A nanobody against prefoldin subunit beta

The starting design was a nanobody that lay across a helical surface of prefoldin subunit beta from Candidatus Woesearchaeota. All structures here were computed, and every effect on binding was judged from those models rather than measured.

Target sequence: MQRIQLLEQNIQAVNMQKQQFQTQLFEIDGALKEISTSPVAYKIIGGLMMATDKDTLTKELSSKKELLELRIQTLEKQEKQLKERSKKVQDDVMHKEN

Starting nanobody: QVQLVESGGGLVQAGGSLRLSCTASGRISSNYDMAWFRQAPGKEREFLATVFDDGVTTYYMDSVKGRFTISRDKGKNTVYLQMDSLKPEDTAVYYCTAFEFNPNLNLYWGQGTQVTVSS

Modelled complex:
């Protein structure tokens, strides 16, 4: 029973982290869309808003998007594996109790 | 304020091997991933492989999977890229990155190291 509780806590932690990263990814996608229609772009460095090159900012946001997507994909795999492990432990416990 | 320094690039014959290394220094959080990108002449920069902050979980692009191995020594803040069975199309500048998963999503880049694979 304690192993099942720990697995379920881990599943929930992975899901929460995934949702946080999905929110950040949505914000990056919004920024990339707005850059494509704007004549200028700005970024914040040390609390200051500064004009920046659109191509440079697009490349940086695209790299962050790619890395964040990979993290989300990996969290999805981890969640699936943890759910499969939890199911196996539940089945083993039920087998023993019978 | 974070500095990434790559090393290990050079000239190699097709079919050969190289090992790149990259050390992060400065004030970086304890929760960051490291990755390798490359940019060939006239092409867009492309992601190759990453190792997560656990030092164990990795991901590879299909183009390098089975030929390249990423690894990490967290105690030294260092990432490695073992490149085997090199092809002329692997010729590029290779960049190390560190990606912090904080609210700012800081992505730091090294200066790059040249890898040239002759046929």
């Amino acid at each position: 029973m304690q192993r099942i509780q720990l697995l379920e806590q881990n599943i929930q932690a992975v899901n929460m982290q995934k949702q946080q990263f999905q929110t950040q990814l949505f914000e990056i996608d919004g920024a990339l869309k707005e850059i494509s229609t704007s004549p200028v772009a700005y970024k914040i460095i040390g609390g200051l808003m500064m004009a920046t090159d659109k191509d440079t900012l697009t490349k940086e946001l695209s790299s962050k998007k790619e890395l964040l997507e990979l993290r989300i994909q990996t969290l999805e795999k981890q969640e699936k594996q943890l759910k499969e492990r939890s199911k196996k432990v539940q089945d083993d416990v039920m087998h023993k109790e019978n | 304020q974070v500095q990434l320094v790559e090393s290990g690039g050079g000239l190699v014959q097709a079919g050969g091997s190289l090992r790149l290394s990259c050390t992060a220094s400065g004030r970086i959080s304890s929760n960051y991933d490291m990755a390798w990108f490359r940019q060939a002449p006239g092409k867009e920069r492309e992601f190759l492989a990453t190792v997560f902050d656990d030092g164990v979980t990795t991901y590879y692009m299909d183009s390098v999977k089975g030929r390249f191995t990423i690894s990490r020594d967290k105690g030294k803040n260092t990432v490695y890229l073992q490149m085997d069975s090199l092809k002329p199309e692997d010729t590029a500048v290779y960049y190390c990155t560190a990606f912090e998963f904080n609210p700012n999503l800081n992505l730091y880049w090294g200066q790059g190291t040249q890898v040239t694979v002759s046929s």

Residues are numbered sequentially along each chain, without an antibody numbering scheme. The binder's framework residues F37 and F47, with F99 and L107 of CDR3, gathered around the target's L67. The binder's D33 in CDR1 and D53 in CDR2 formed salt bridges with target R71, while F101 and L105 reached a neighboring helical stretch at target F21 and Q24. Each design below was built on the best so far, called the parent, and all replacements were in the binder.

Design 1 combined F52->M and F99->Y. In CDR2, F52 had rested against target R71 and T74, and F99 against K64 and L67. Predicted binding held steady, and the parent was kept. M52 touched target L70 and R71, while Y99 added contact with L68 and a hydrogen bond to the K64 backbone. The binder's D53 lost its salt bridge. Gains and losses may have cancelled, but the replacements could not be judged separately.

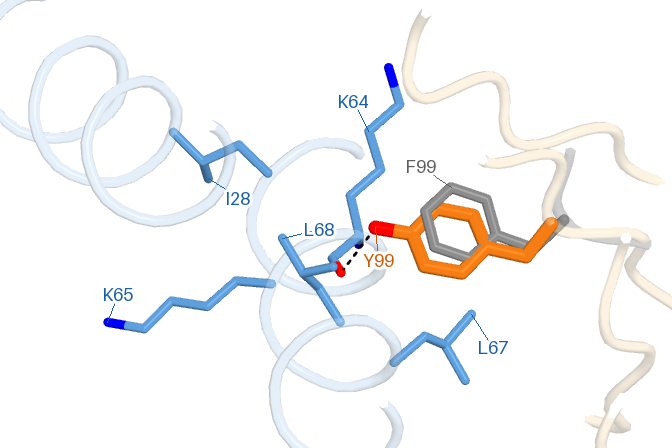
F99->Y near target K64, L67 and L68, with the old side chain gray, the new one orange and target residues blue, as in all close-ups. The close-ups each come from a single predicted structure, whose polar contacts are dashed; the text follows the consensus of the predictions, so the two can differ.

Design 2 paired F52->L, beside target R71 and T74, with L107->K, where the leucine had touched S63, K64 and L67. Binding was expected to decrease sharply relative to the parent. The model could not place this binder reliably. A lysine facing target L67 and the positive K64 was a plausible culprit, though it was not tested alone.

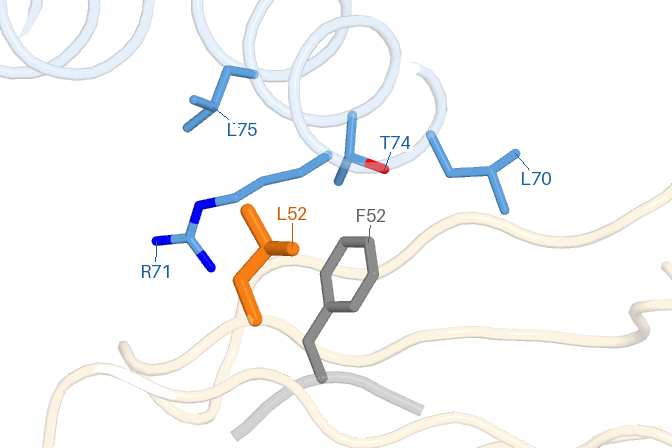
F52->L with target L70, R71, T74 and L75.

Design 3 made F52->H and F99->D, exchanging the rings that met target R71 and T74, and K64 and L67. Together they greatly hindered predicted binding, and no trustworthy pose emerged. Burying a carboxylate against leucine is generally costly, so D99 may have been responsible, although H52 could have contributed.

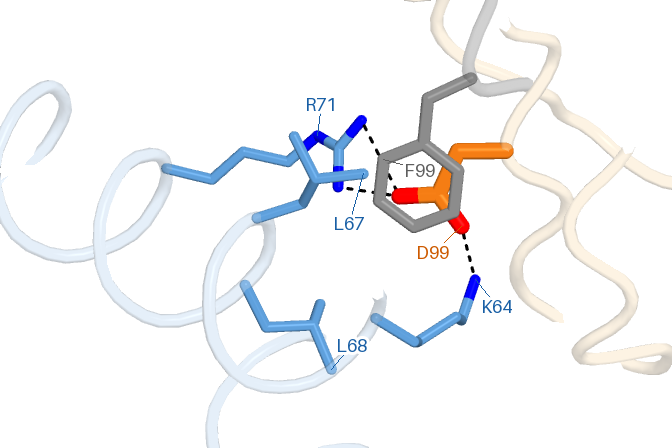
F99->D with target K64, L67, L68 and R71.

Design 4 made only F101->D, at a CDR3 ring that had touched target F21, L68 and R71. The variant was predicted to bind about equally well, and the parent stayed. D101 remained against R71 and hydrogen-bonded to target Q17, while the binder's F99 picked up L68 and D53 lost its salt bridge. Position 101 evidently did not require a ring, perhaps because polar partners lay within reach.

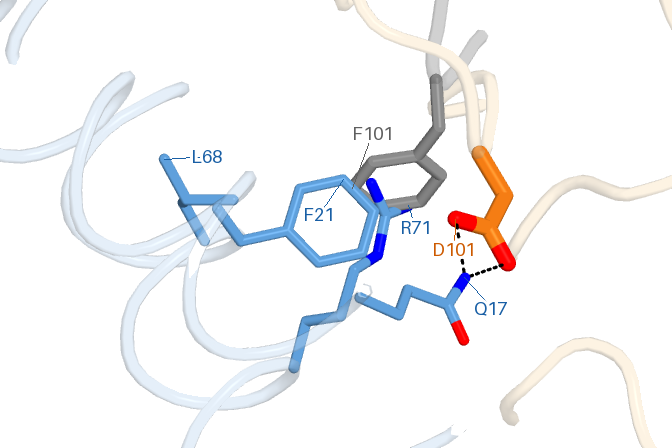
F101->D with target Q17, F21, L68 and R71.

Design 5 joined D33->L, at a salt bridge to target R71, with F52->L, beside R71 and T74. The pair was a loss for predicted binding. L52 kept the old ring's partners, and L33 touched target L67. The binder's N31 gained a hydrogen bond to R71, but D53 also lost its salt bridge. Leaving the arginine without an acidic partner probably cost more than the new contacts returned.

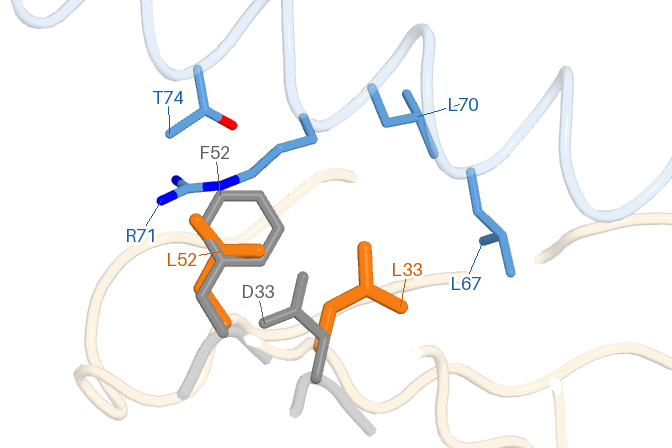
D33->L and F52->L with target L67, L70, R71 and T74.

Design 6 tried F99->W, enlarging the ring that lay on target K64 and L67. This shifted modelled binding very unfavorably. W99 touched L67, L68 and R71 but left K64, and the binder's F101 lost contact with R71. The larger ring may have crowded the middle of the interface.

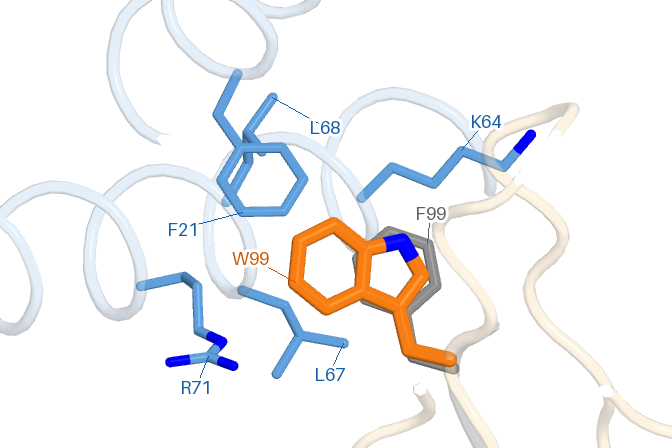
F99->W with target F21, K64, L67, L68 and R71.

Design 7 made F101->I, again replacing the ring against target F21, L68 and R71. Predicted binding improved, and this became the parent. I101 retained F21 and R71, and the binder's L105 took up L68. Binder F52 now reached target L70, and Y59 hydrogen-bonded to T74, although the D53 salt bridge disappeared. A compact hydrophobic side chain may have let the surrounding residues settle more closely.

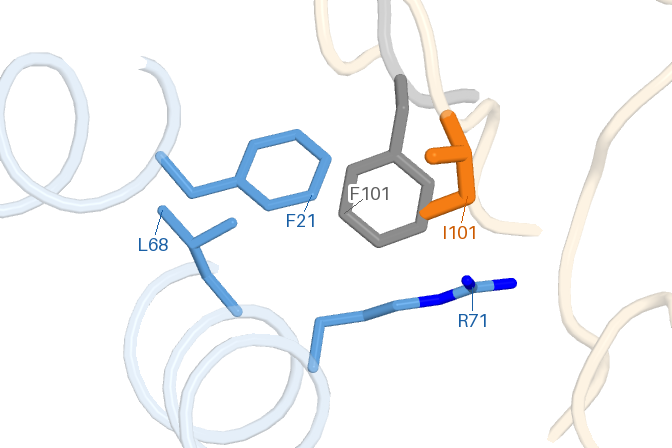
F101->I with target F21, L68 and R71.

Design 8 tested F99->Y alone, where the parent's phenylalanine touched target K64, L67 and L68. Binding was expected to fall far below the parent's. Y99 kept those partners and hydrogen-bonded to the K64 backbone, but the binder's L105 lost L68. The hydroxyl may have been awkward to accommodate. The level result in design 1, with M52 and F101 present, suggested that its cost depended on the surroundings.

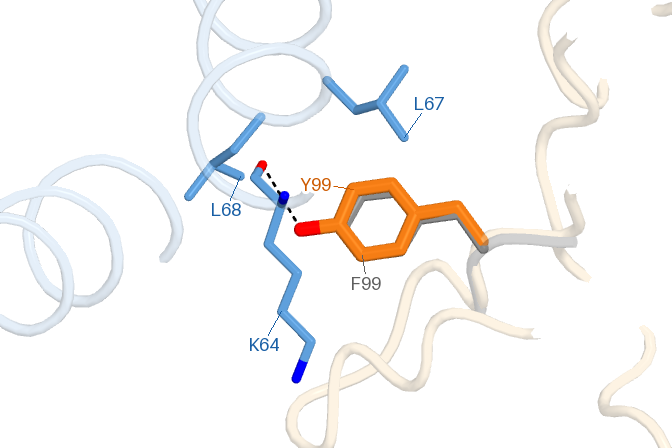
F99->Y with target K64, L67 and L68.

Design 9 made L105->F, at a CDR3 leucine that touched target Q24 and L68 and hydrogen-bonded through its backbone to K64. The replacement was neutral for predicted binding and was not kept. F105 preserved these contacts and added Q20 and F21. However, the binder's I101 lost target R71, F52 lost L70, and P103 lost a backbone hydrogen bond to Q24. The ring seemed to trade contacts elsewhere for its own.

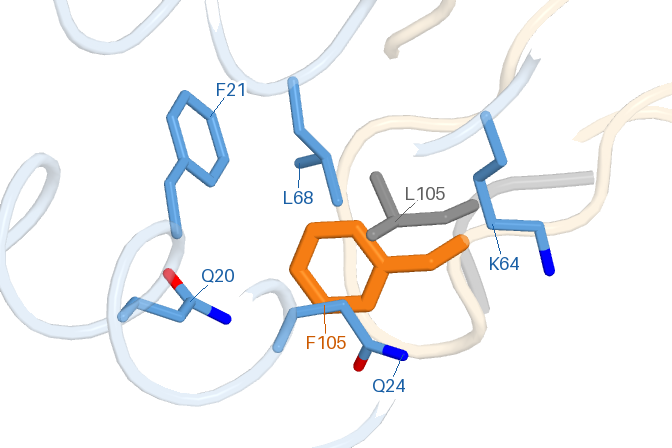
L105->F with target Q20, F21, Q24, K64 and L68.

Design 10 combined F52->L and I101->L. F52 had covered target L70, R71 and T74, and I101 had met F21 and R71. The variant was predicted to bind as well as the parent, which was retained. L101 kept the same partners, and L52 gave up only L70. Leucine was thus tolerable at 52 here, which cast more suspicion on L107->K and D33->L in the earlier pairs.

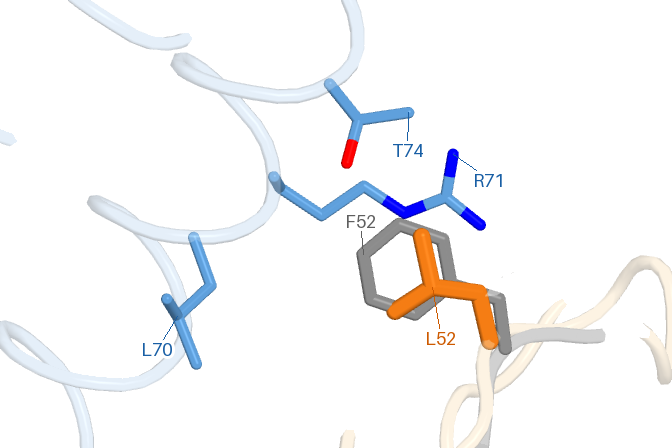
F52->L with target L70, R71 and T74.

Design 11 paired F52->Q, at the ring over target L70, R71 and T74, with D53->W, where the aspartate now only grazed R71. This was a gain for predicted binding, and the design became the parent, carrying I101 forward too. Q52 lay against R71 and T74 and hydrogen-bonded to T74, while the binder's Y59 gained a hydrogen bond to that threonine's backbone. W53 likewise made little contact with R71. Better polar pairing around T74 was a plausible explanation, but neither replacement could claim the credit alone.

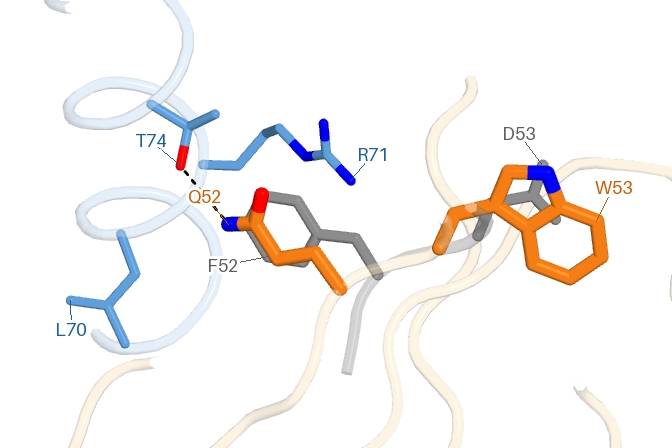
F52->Q and D53->W with target L70, R71 and T74.

Design 12 made Y59->E in CDR2. The tyrosine had touched target L70 and Q73 and hydrogen-bonded to both the side chain and backbone of T74. The replacement shifted modelled binding unfavorably. E59 kept L70 and formed a salt bridge with target K77, but gave up Q73 and T74. That charge pair apparently could not repay the tyrosine's packing and hydrogen bonding.

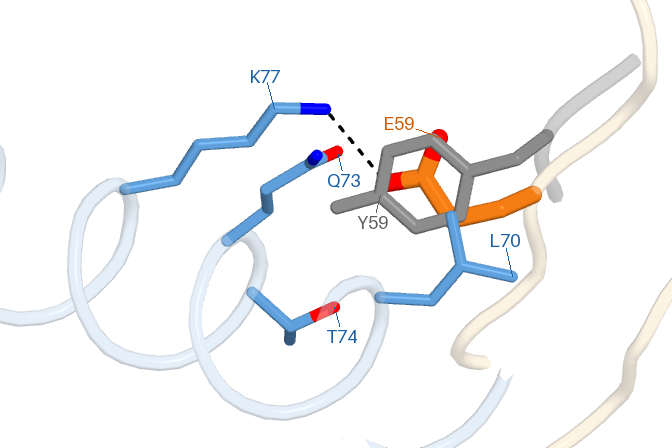
Y59->E with target L70, Q73, T74 and K77.

Design 13 returned to F99->Y, in a parent whose F99 touched target L67 and L68. Predicted binding deteriorated steeply. Y99 kept both leucines and added K64, this time without a hydrogen bond. The contacts did not explain so large a loss, though a poorly accommodated hydroxyl remained possible.

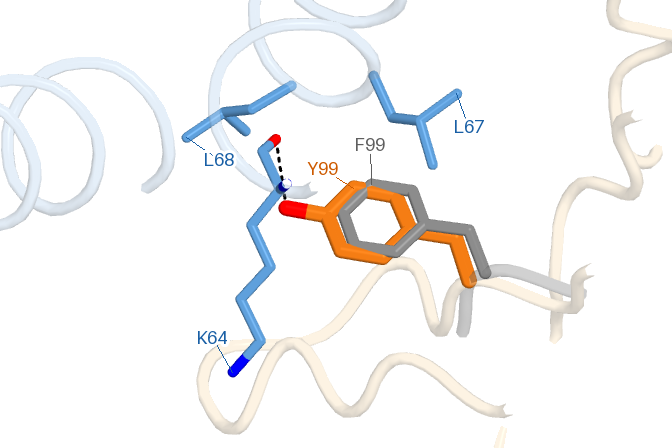
F99->Y beside target K64, L67 and L68.

Design 14 made D33->A, at the remaining salt bridge to target R71. Binding was expected to decrease drastically, and the model found no dependable placement. Because the replacement stood alone, it supported the inference from design 5 that an acid at 33 helped anchor the binder.

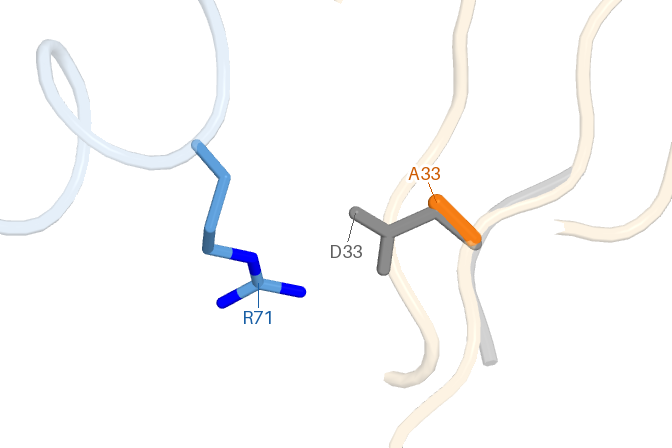
D33->A with target R71, the variant overlaid on the parent's pose.

Design 15 tried I101->T, where the isoleucine touched target F21 and R71. It proved neutral for predicted binding, leaving the parent in place. T101 kept F21 but not R71. The binder's P103 lost its hydrogen bond to target Q24, while W109 gained one to E60. Threonine's similar branched shape may have sufficed at this tolerant position.

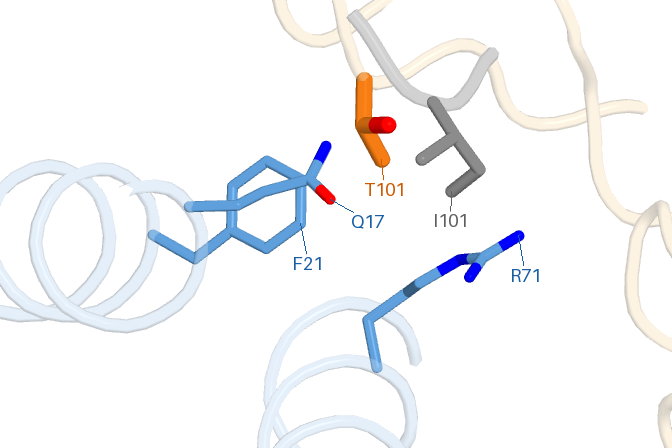
I101->T with target Q17, F21 and R71.

Design 16 combined Q52->Y and F99->P. Q52 had touched target R71 and hydrogen-bonded to T74, and F99 had covered L67 and L68. The variant was predicted to bind far worse, and its pose was uncertain. Proline would remove the ring and could distort CDR3, although the tyrosine's share was unknown.

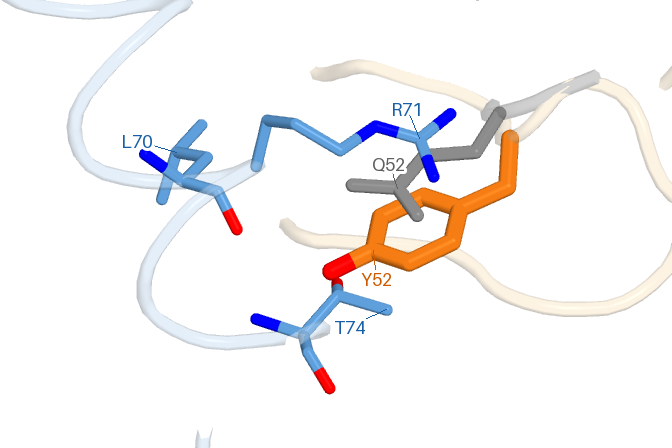
Q52->Y with target L70, R71 and T74, the variant overlaid on the parent's pose.

The best overall was design 11, carrying F52->Q, D53->W and F101->I. It was predicted to bind far better than the starting nanobody, with moderate confidence in the modelled interface.

Final nanobody: QVQLVESGGGLVQAGGSLRLSCTASGRISSNYDMAWFRQAPGKEREFLATVQWDGVTTYYMDSVKGRFTISRDKGKNTVYLQMDSLKPEDTAVYYCTAFEINPNLNLYWGQGTQVTVSS

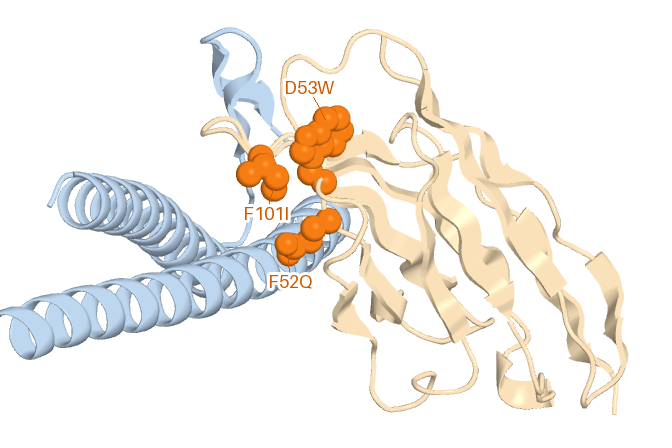
The whole final complex, with the target pale blue, the binder pale orange and the side chains that differ from the start as orange spheres.

For this target, the predictions favored hydrophobic cover over L67, L68 and L70, supplied by the binder's F37, F47, F99, L105 and L107, though the framework pair was never varied. They favored aspartate at binder position 33 against target R71, and tyrosine at 59 against T74, joined by glutamine at 52 when paired with W53. Near target F21 there was more freedom: isoleucine outperformed phenylalanine at binder position 101, threonine did about as well as isoleucine, and 105 accepted leucine or phenylalanine. The models argued against removing the acid at 33, trading Y59 for a salt bridge, or replacing F99 with a larger or more polar ring. More tentatively, they discouraged proline at 99 and charges at 99 or 107, beside the target's leucines.